Biochemist: The target is the putative polyketide biosynthesis zinc-dependent hydrolase BaeB from Eubacteriales.

Target sequence: MQIKRIPAGVYATNCYILMDEGTKEAAVIDPGGEADNLIKAAKDMGAKVKYILLTHGHADHTGAAVQLKKEFTAPIYINEQDYKLINNGEFMYGDIVESVDKYINEGDTFILGSMQIKCILTPGHTPGGVCFIVNDKVFTGDTLFAGSIGRTDLAGGDFETIIKSIKEKLMELPDHMRVLPGHGLESNIGREKMYNPFL

Starting binder: MAREIIRAMLKVALKEKNEKLKEILLNITQIFSWALIMGFSPEELKEDLKDYFKKKGYDDKEFDEIIENFLKKVKEELKKEQ

The predicted pose of the binder on its target:
């Protein structure tokens, strides 16, 4: 498995390109901006982009999704609750209302050659927030950061909900699991259990 | 250092008996933590907090009073943890 982390846009959102090396099948997680740069990076890897996966509906995670869909003829996936907020034109939510292809839910899987990406629901930063699990990695979007958690003051956010999601869905993962967040540096589950001040 | 400050902010916020004020203090704590992740300047943090307060219907005087009282209580909490 090859992973490329590409910070993009004003908030330096971590876009992840995840590729199965044998088949070159790939997923792009949270293409937040700088679409030409993301497209070049995917092509330089030899990636056959099969999925565009959105952890949540905020603009800084969605801003290049339509351009990548057109370039790679790859479907865009998001949870329906966040699509509703996008469709309502909510502040800080993305502008991709006509371009979302499929909804994702708890337990949905995405095949990349010999690898399987699994979706888990982790609402609280947004009502449709999700994380993606593959091998020893969890892509947490804006649910869990190194030493922090997602803010809950924007539309659809809720503090008790995000804490519950993290404790019940993420802190139950093995301690060695790598946390690949939507912003900032990588961590692991064991470190966040021990030192995250919100937990 | 940031972890200790955030932990103190959370302790103060969670002790607040007024549910509306408790929600505000929890959101201030998260916005502060977000600013640290993003590397915001003090000015960018202040603008983010003011935007939050404006959405909640508070004016600049109310903003100043809530922030000043919260920071005082956070400083007291940090002394207990030394």
């Amino acid at each position: 498995m090859q992973i490329k982390r590409i910070p993009a846009g004003v908030y330096a959102t971590n876009c992840y390109i995840l590729m199965d090396e044998g088949t070159k099948e790939a997923a792009v997680i949270d293409p937040g901006g700088e679409a030409d740069n993301l497209i070049k990076a995917a092509k330089d890897m030899g990636a056959k982009v099969k999925y565009i996966l959105l952890t949540h509906g905020h603009a800084d995670h969605t801003g290049a999704a339509v351009q990548l869909k057109k370039e790679f003829t790859a479907p865009i996936y998001i949870n329906e609750q966040d699509y509703k907020l996008i469709n309502n034109g909510e502040f800080m939510y993305g502008d991709i209302v006509e371009s979302v292809d499929k909804y994702i839910n708890e337990g949905d899987t995405f095949i990349l050659g010999s690898m399987q990406i699994k979706c888990i629901l982790t609402p609280g930063h947004t009502p449709g927030g999700v994380c993606f699990i593959v091998n020893d990695k969890v892509f947490t979007g804006d649910t869990l950061f190194a030493g922090s958690i997602g803010r809950t003051d924007l539309a659809g956010g809720d503090f008790e909900t995000i804490i519950k999601s993290i404790k019940e869905k993420l802190m139950e993962l093995p301690d060695h699991m790598r946390v690949l967040p939507g912003h900032g540096l990588e961590s692991n589950i064991g470190r966040e259990k021990m030192y995250n001040p919100f937990l | 250092m940031a972890r200790e400050i955030i932990r103190a902010m959370l302790k103060v916020a969670l002790k607040e008996k007024n549910e509306k004020l408790k929600e505000i203090l929890l959101n201030i704590t998260q916005i502060f933590s977000w600013a640290l992740i993003m590397g915001f300047s003090p000015e960018e943090l202040k603008e983010d907090l003011k935007d939050y307060f404006k959405k909640k219907g508070y004016d600049d005087k109310e903003f100043d009073e809530i922030i000043e009282n919260f920071l005082k209580k956070v400083k007291e909490e940090l002394k207990k943890e030394q």

Structural biologist: All structures and binding effects here come from computer prediction, with nothing measured in a laboratory.

Biochemist: Evaluate Tyr52Lys against the starting design, our reference: better binder, worse binder, or equivalent?

Structural biologist: A far worse binder, the prediction says. Tyr52, in the binder's third helix, rests against the target's Asp153. Lysine forms a salt bridge with that aspartate but brings positive charge close to the target's Arg151. Repulsion and lost aromatic packing probably outweigh the bridge.

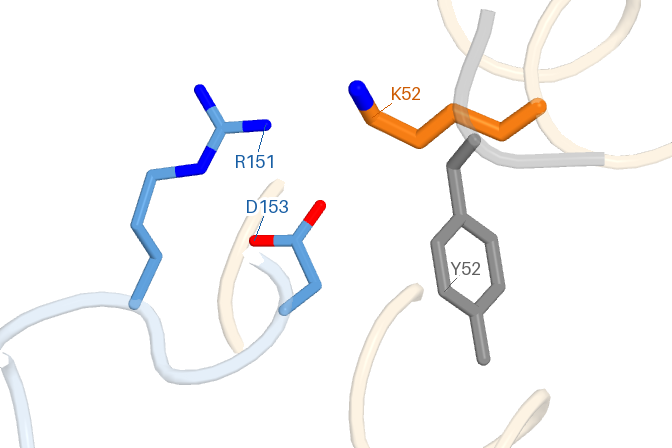
Tyr52Lys beside the target's Arg151 and Asp153, with the old side chain gray, the new one orange and target residues blue. Throughout, dashed lines are the polar contacts of just the one model drawn; the discussion ignores those that don't recur across predictions.

Biochemist: In what direction, if any, would Arg3Phe move binding?

Structural biologist: Sharply downward, as modelled. Arg3, in the binder's first helix, lies against the target's Tyr195 and Pro197. Phenylalanine keeps Pro197 but trades Tyr195 for the target's Gly147. Arginine's long, flexible chain may span this surface better than a rigid ring.

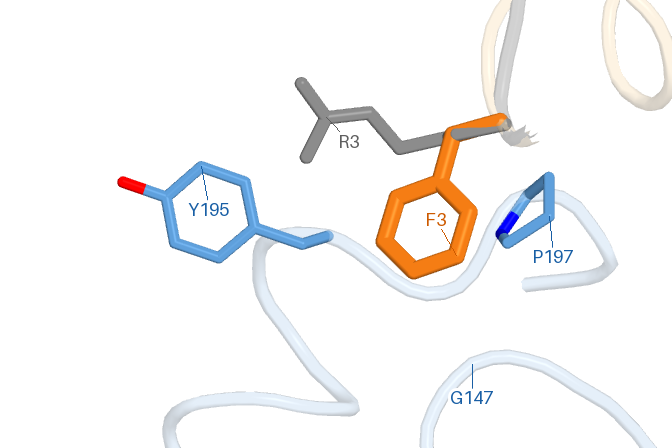
Arg3Phe with the target's Gly147, Tyr195 and Pro197.

Biochemist: Should I expect Asp59Thr to boost binding?

Structural biologist: No, expect essentially no change. This position is in a binder loop, where neither side chain makes steady contact with the target.

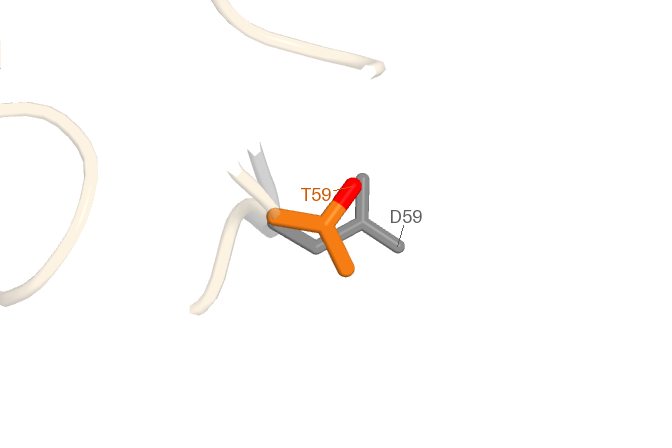
Asp59Thr, with no target residue near enough to show.

Biochemist: Does the binder bind the target better with Met38Asn?

Structural biologist: No, it is predicted to be much worse. Met38, in the binder's second helix, packs against the target's Tyr11 and His183. The shorter, polar asparagine loses both and only grazes the target's Gly184, while the binder's Ile37 leaves the target's Phe145. Those rings seem to need a long, nonpolar partner.

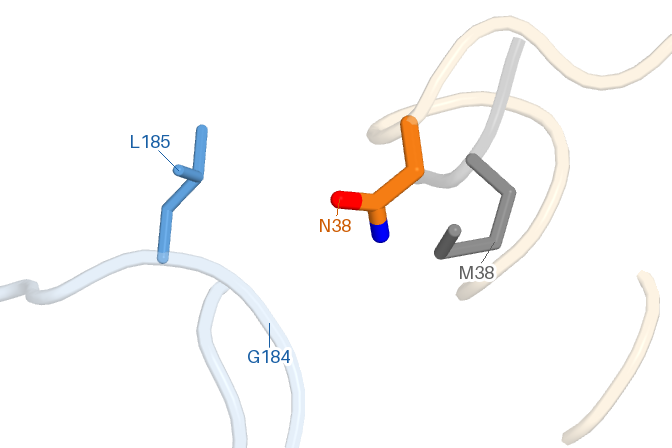
Met38Asn near the target's Gly184 and Leu185, with the old binder overlaid on the new pose.

Biochemist: Assuming the Arg3Gln variant were built, would it beat the reference?

Structural biologist: Probably not; it is predicted to fall far short. Glutamine hydrogen-bonds to the backbone of the target's Tyr195 but gives up the packing on Tyr195 and Pro197. Both replacements lose the packing on that tyrosine, suggesting that arginine's reach matters, though its charge could too.

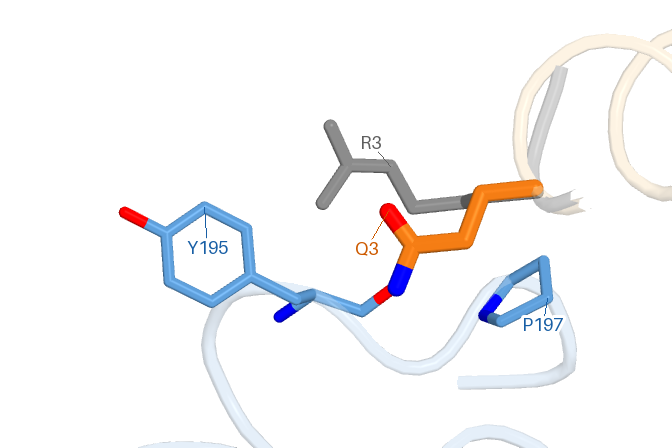
Arg3Gln with the target's Tyr195 and Pro197.

Biochemist: How does Asp48Glu rate: better, worse, or equivalent?

Structural biologist: Equivalent, by the prediction. Either acid reaches from the binder's third helix to form a salt bridge with the target's Arg151, so the pairing apparently tolerates the extra length.

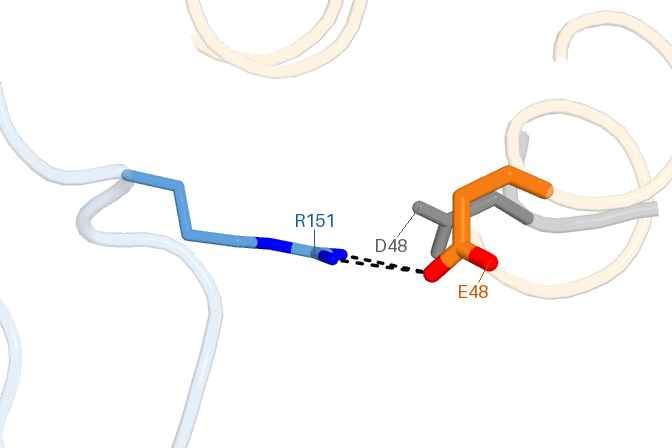
Asp48Glu with the target's Arg151.

Biochemist: Which way, if at all, would Leu10Val shift binding?

Structural biologist: Downward, in the model. Leu10, in the binder's first helix, sits against the target's Phe198. Valine still touches that ring, although the binder's Gln30 stops packing on the target's Thr152. A shorter side chain probably fills the hydrophobic space less well.

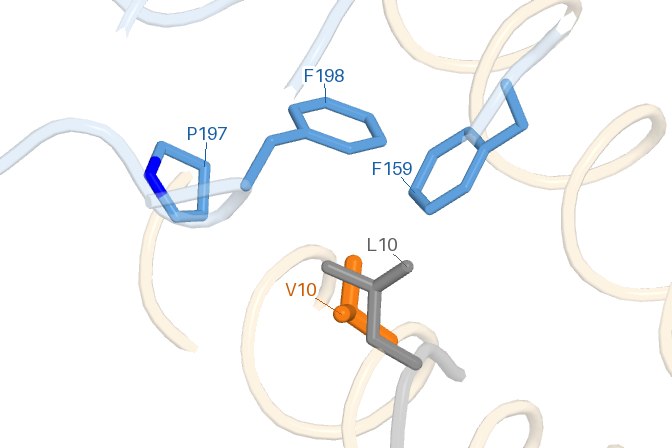
Leu10Val with the target's Phe159, Pro197 and Phe198.

Biochemist: Should I expect a boost from Leu10Pro?

Structural biologist: No, expect a steep decline. The model cannot place this design on the target with confidence, so there are no new contacts to interpret. Proline lacks leucine's reach and a backbone hydrogen-bond donor, so it may both strip the packing from the target's Phe198 and distort the helix.

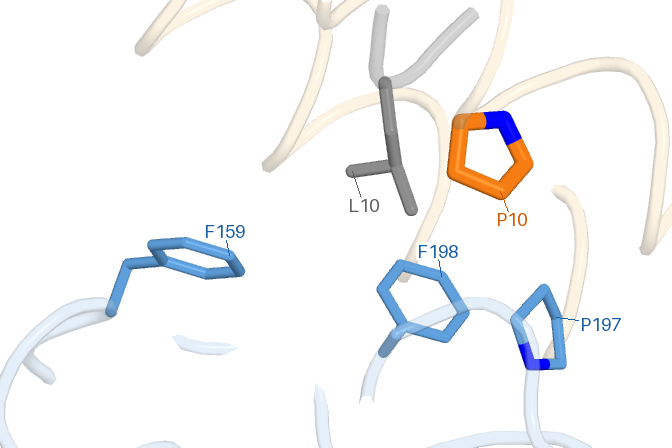
Leu10Pro with the target's Phe159, Pro197 and Phe198.

Biochemist: Does Gln30Glu make it bind better?

Structural biologist: No, far worse, as computed. Gln30, in the binder's second helix, packs among the target's Arg151, Thr152, Phe159 and Phe198 and hydrogen-bonds to Thr152, including its backbone. Glutamate keeps that bonding and loses Phe198, but the likelier problem is its negative charge, in a crowded spot close to the target's Asp153.

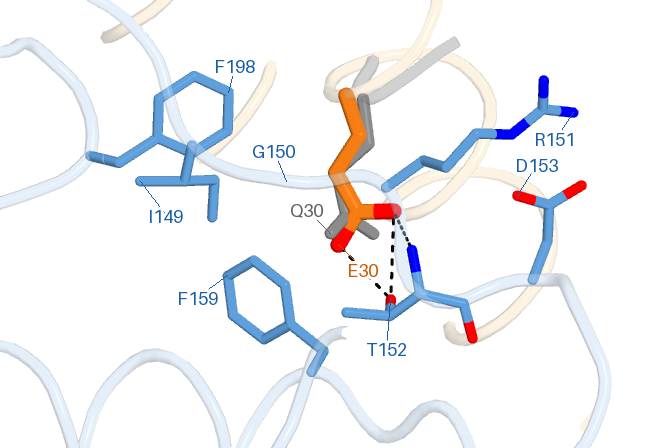
Gln30Glu with the target's Arg151, Thr152, Asp153, Phe159 and Phe198.

Biochemist: If the Ile31Asn design were built, would it outdo the reference?

Structural biologist: Probably not; the model puts it far behind. Ile31, in the binder's second helix, packs against the target's Asp153. Asparagine loses that contact and merely brushes the target's Arg151, while the neighboring Gln30 loses some packing too. Even beside a charged residue, nonpolar bulk seems to give the better fit.

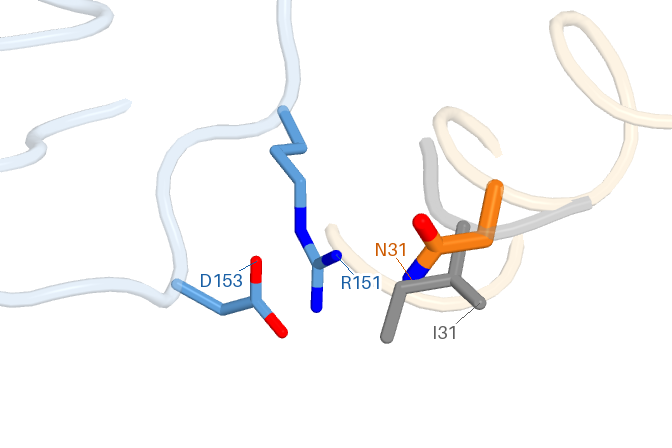
Ile31Asn with the target's Arg151 and Asp153.

Biochemist: Evaluate Lys55Arg: better binder, worse binder, or equivalent?

Structural biologist: A better binder, by prediction, and it becomes the reference. Lys55, in the binder's third helix, only skims the target's Phe91 and Leu154. Arginine forms a salt bridge with the target's Asp153 and a hydrogen bond to its backbone. Like lysine at 52, it comes close to the target's Arg151, but here little packing is sacrificed, which may explain why the new bonds pay off.

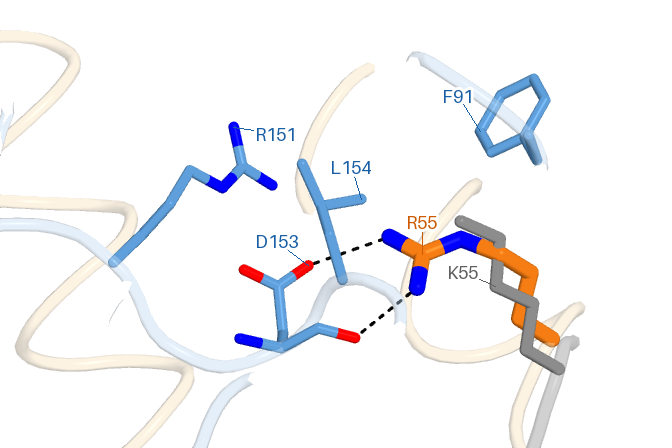
Lys55Arg with the target's Phe91, Arg151, Asp153 and Leu154.

Biochemist: With Arg55 in place, in what direction, if any, would Ile31Gln move binding?

Structural biologist: Steeply downward, according to the prediction. Isoleucine's packing on the target's Asp153 gives way to glancing contact with Asp153 and Arg151, and the binder's Asn27 loses a hydrogen bond to the target's Thr152. Amides of both lengths fare poorly, which points to a need for isoleucine's branched, hydrophobic shape.

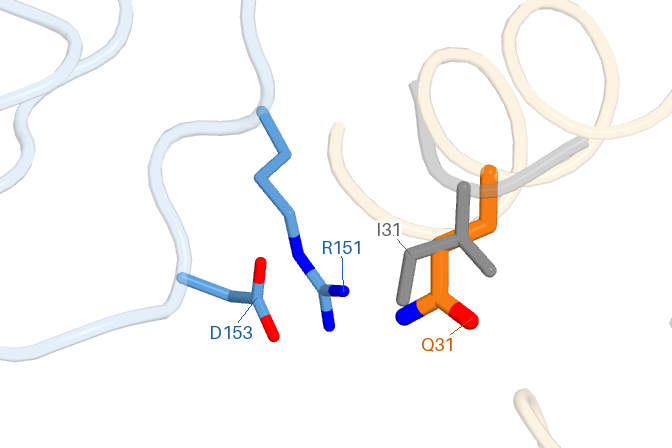
Ile31Gln with the target's Arg151 and Asp153.

Biochemist: Should I expect Gln30Thr to strengthen binding?

Structural biologist: Yes, a boost is predicted, and this design, carrying Arg55 and Thr30, is now the reference. Threonine still packs against the target's Arg151 and Phe159. It hydrogen-bonds to the backbone of the target's Thr152, where glutamine in the previous reference bonds to Thr152 and the Gly150 backbone. It gives up Phe198, but the binder's Leu10 now reaches the target's Phe159, and its Trp34 reaches the target's Tyr11. Perhaps a small, neutral residue lets the surfaces settle together without the charge that glutamate brings.

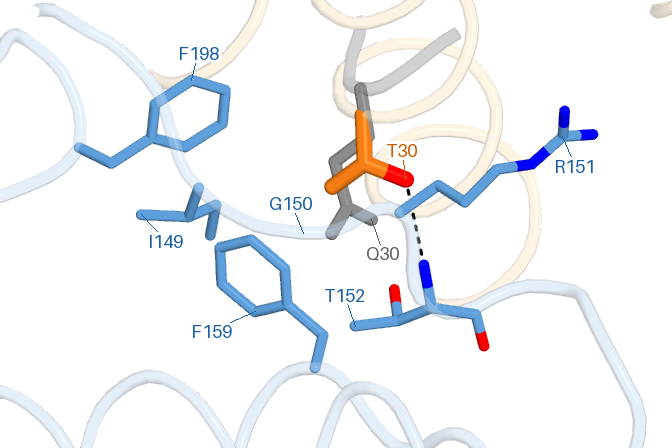
Gln30Thr with the target's Gly150, Arg151, Thr152, Phe159 and Phe198.

Biochemist: Does the binder hold the target better with Ile37Leu?

Structural biologist: No, about the same in the model. Ile37, in the binder's second helix, contacts the target's Phe145 and Ser148. Leucine keeps only Phe145, so covering that ring may be what counts.

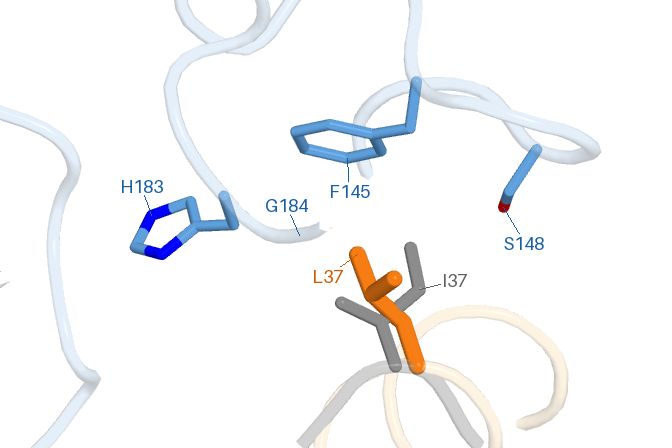
Ile37Leu with the target's Phe145 and Ser148.

Biochemist: Assuming Ile6Leu were built, would it beat the reference?

Structural biologist: Probably not; they are predicted to be even. Both side chains extend from the binder's first helix onto the target's Pro197 and Phe198. The binder's Arg7 gains a hydrogen bond to the backbone of the target's Tyr195, without apparent benefit.

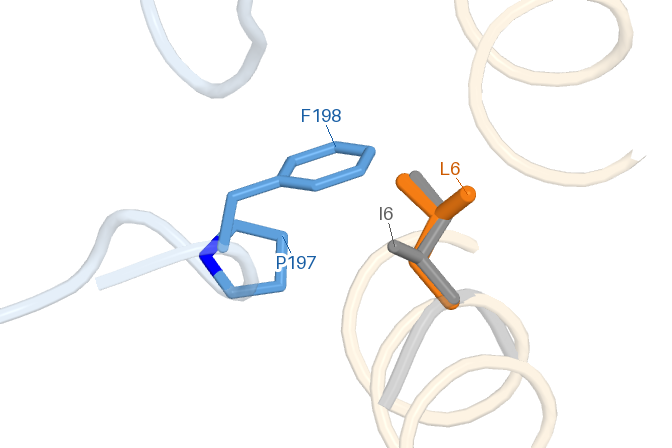
Ile6Leu with the target's Pro197 and Phe198.

Biochemist: Is Asp51Gly better, worse, or equivalent?

Structural biologist: Equivalent, as computed. Asp51, in the binder's third helix, hardly meets the target's Phe91, and glycine makes no lasting contact. The binder's Arg55 loses its backbone hydrogen bond to the target's Asp153, hinting that its salt bridge matters more.

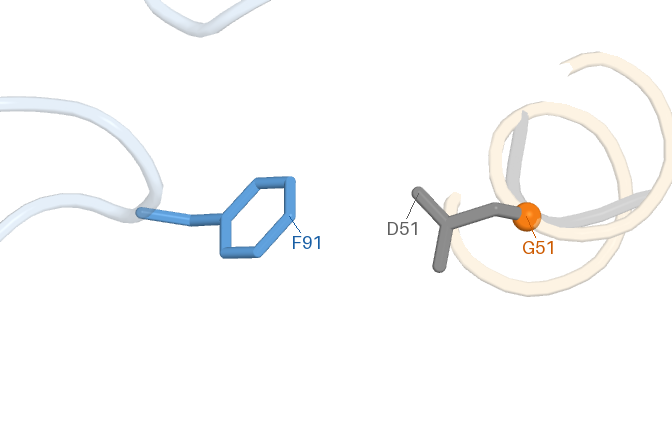
Asp51Gly with the target's Phe91.

Biochemist: Where, if anywhere, would Leu10Lys take binding?

Structural biologist: Far downward, the model says, and it finds no reliable binding arrangement. In the reference, Leu10 packs against the target's Phe159 and Phe198. Burying a charge there is probably costly. Together with valine and proline, this suggests the position needs a sizeable hydrophobic residue that suits a helix.

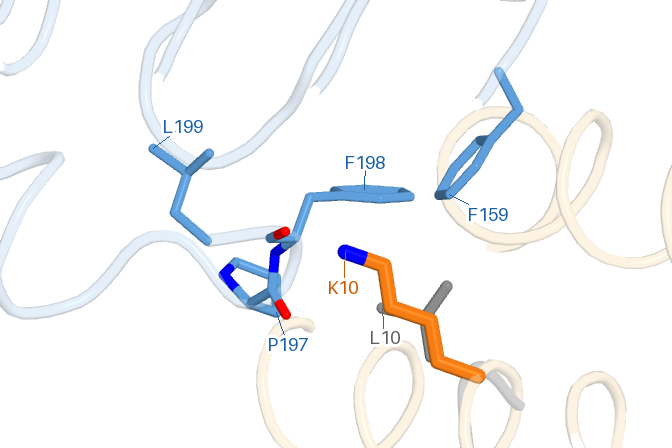
Leu10Lys overlaid on the earlier design's pose, with the target's Phe159, Pro197 and Phe198.

Biochemist: Should I expect Ala2Val to improve binding?

Structural biologist: No, expect about the same. At the start of the binder's first helix, neither residue consistently touches the target.

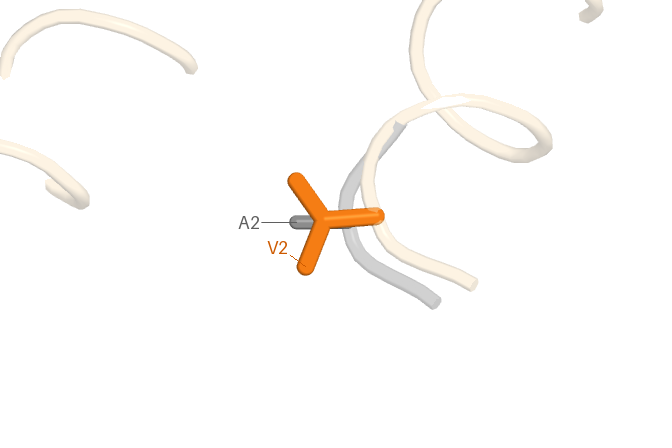
Ala2Val, with no target residue close enough to show.

Biochemist: Which design is best overall?

Structural biologist: The one carrying just Lys55Arg and Gln30Thr. It is predicted to bind far better than the starting design, with a confidently modelled interface.

Final sequence: MAREIIRAMLKVALKEKNEKLKEILLNITTIFSWALIMGFSPEELKEDLKDYFKRKGYDDKEFDEIIENFLKKVKEELKKEQ

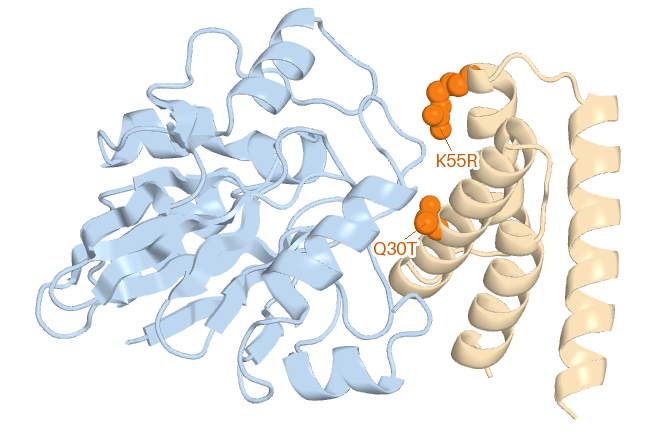
The final complex, with the target pale blue, the binder pale orange and the mutated side chains, Thr30 and Arg55, as orange spheres.

Biochemist: What does this target want from a binder?

Structural biologist: The predictions favor nonpolar packing across its mostly loop-built surface. Keep leucine at binder position 10 for the target's Phe159 and Phe198, isoleucine at 31 and tyrosine at 52 against its Asp153, and methionine at 38 against its Tyr11. Positions 6 and 37 accept isoleucine or leucine, and position 3 favors arginine along the target's Tyr195 and Pro197. The binder's Trp34, against the target's Tyr11, Phe145, Arg151 and His183, looks central, but no mutation probes it.

Polar groups need precise placement: small, neutral threonine at 30 for the backbone of the target's Thr152, either acid at 48 for its Arg151, and arginine at 55 for its Asp153. The predictions disfavor negative charge at 30, lysine at 52, amides at 31 or 38, glutamine or phenylalanine at 3, and valine, proline or lysine at 10. The mutations at 2, 51 and 59, which have little or no target contact, make no appreciable predicted difference.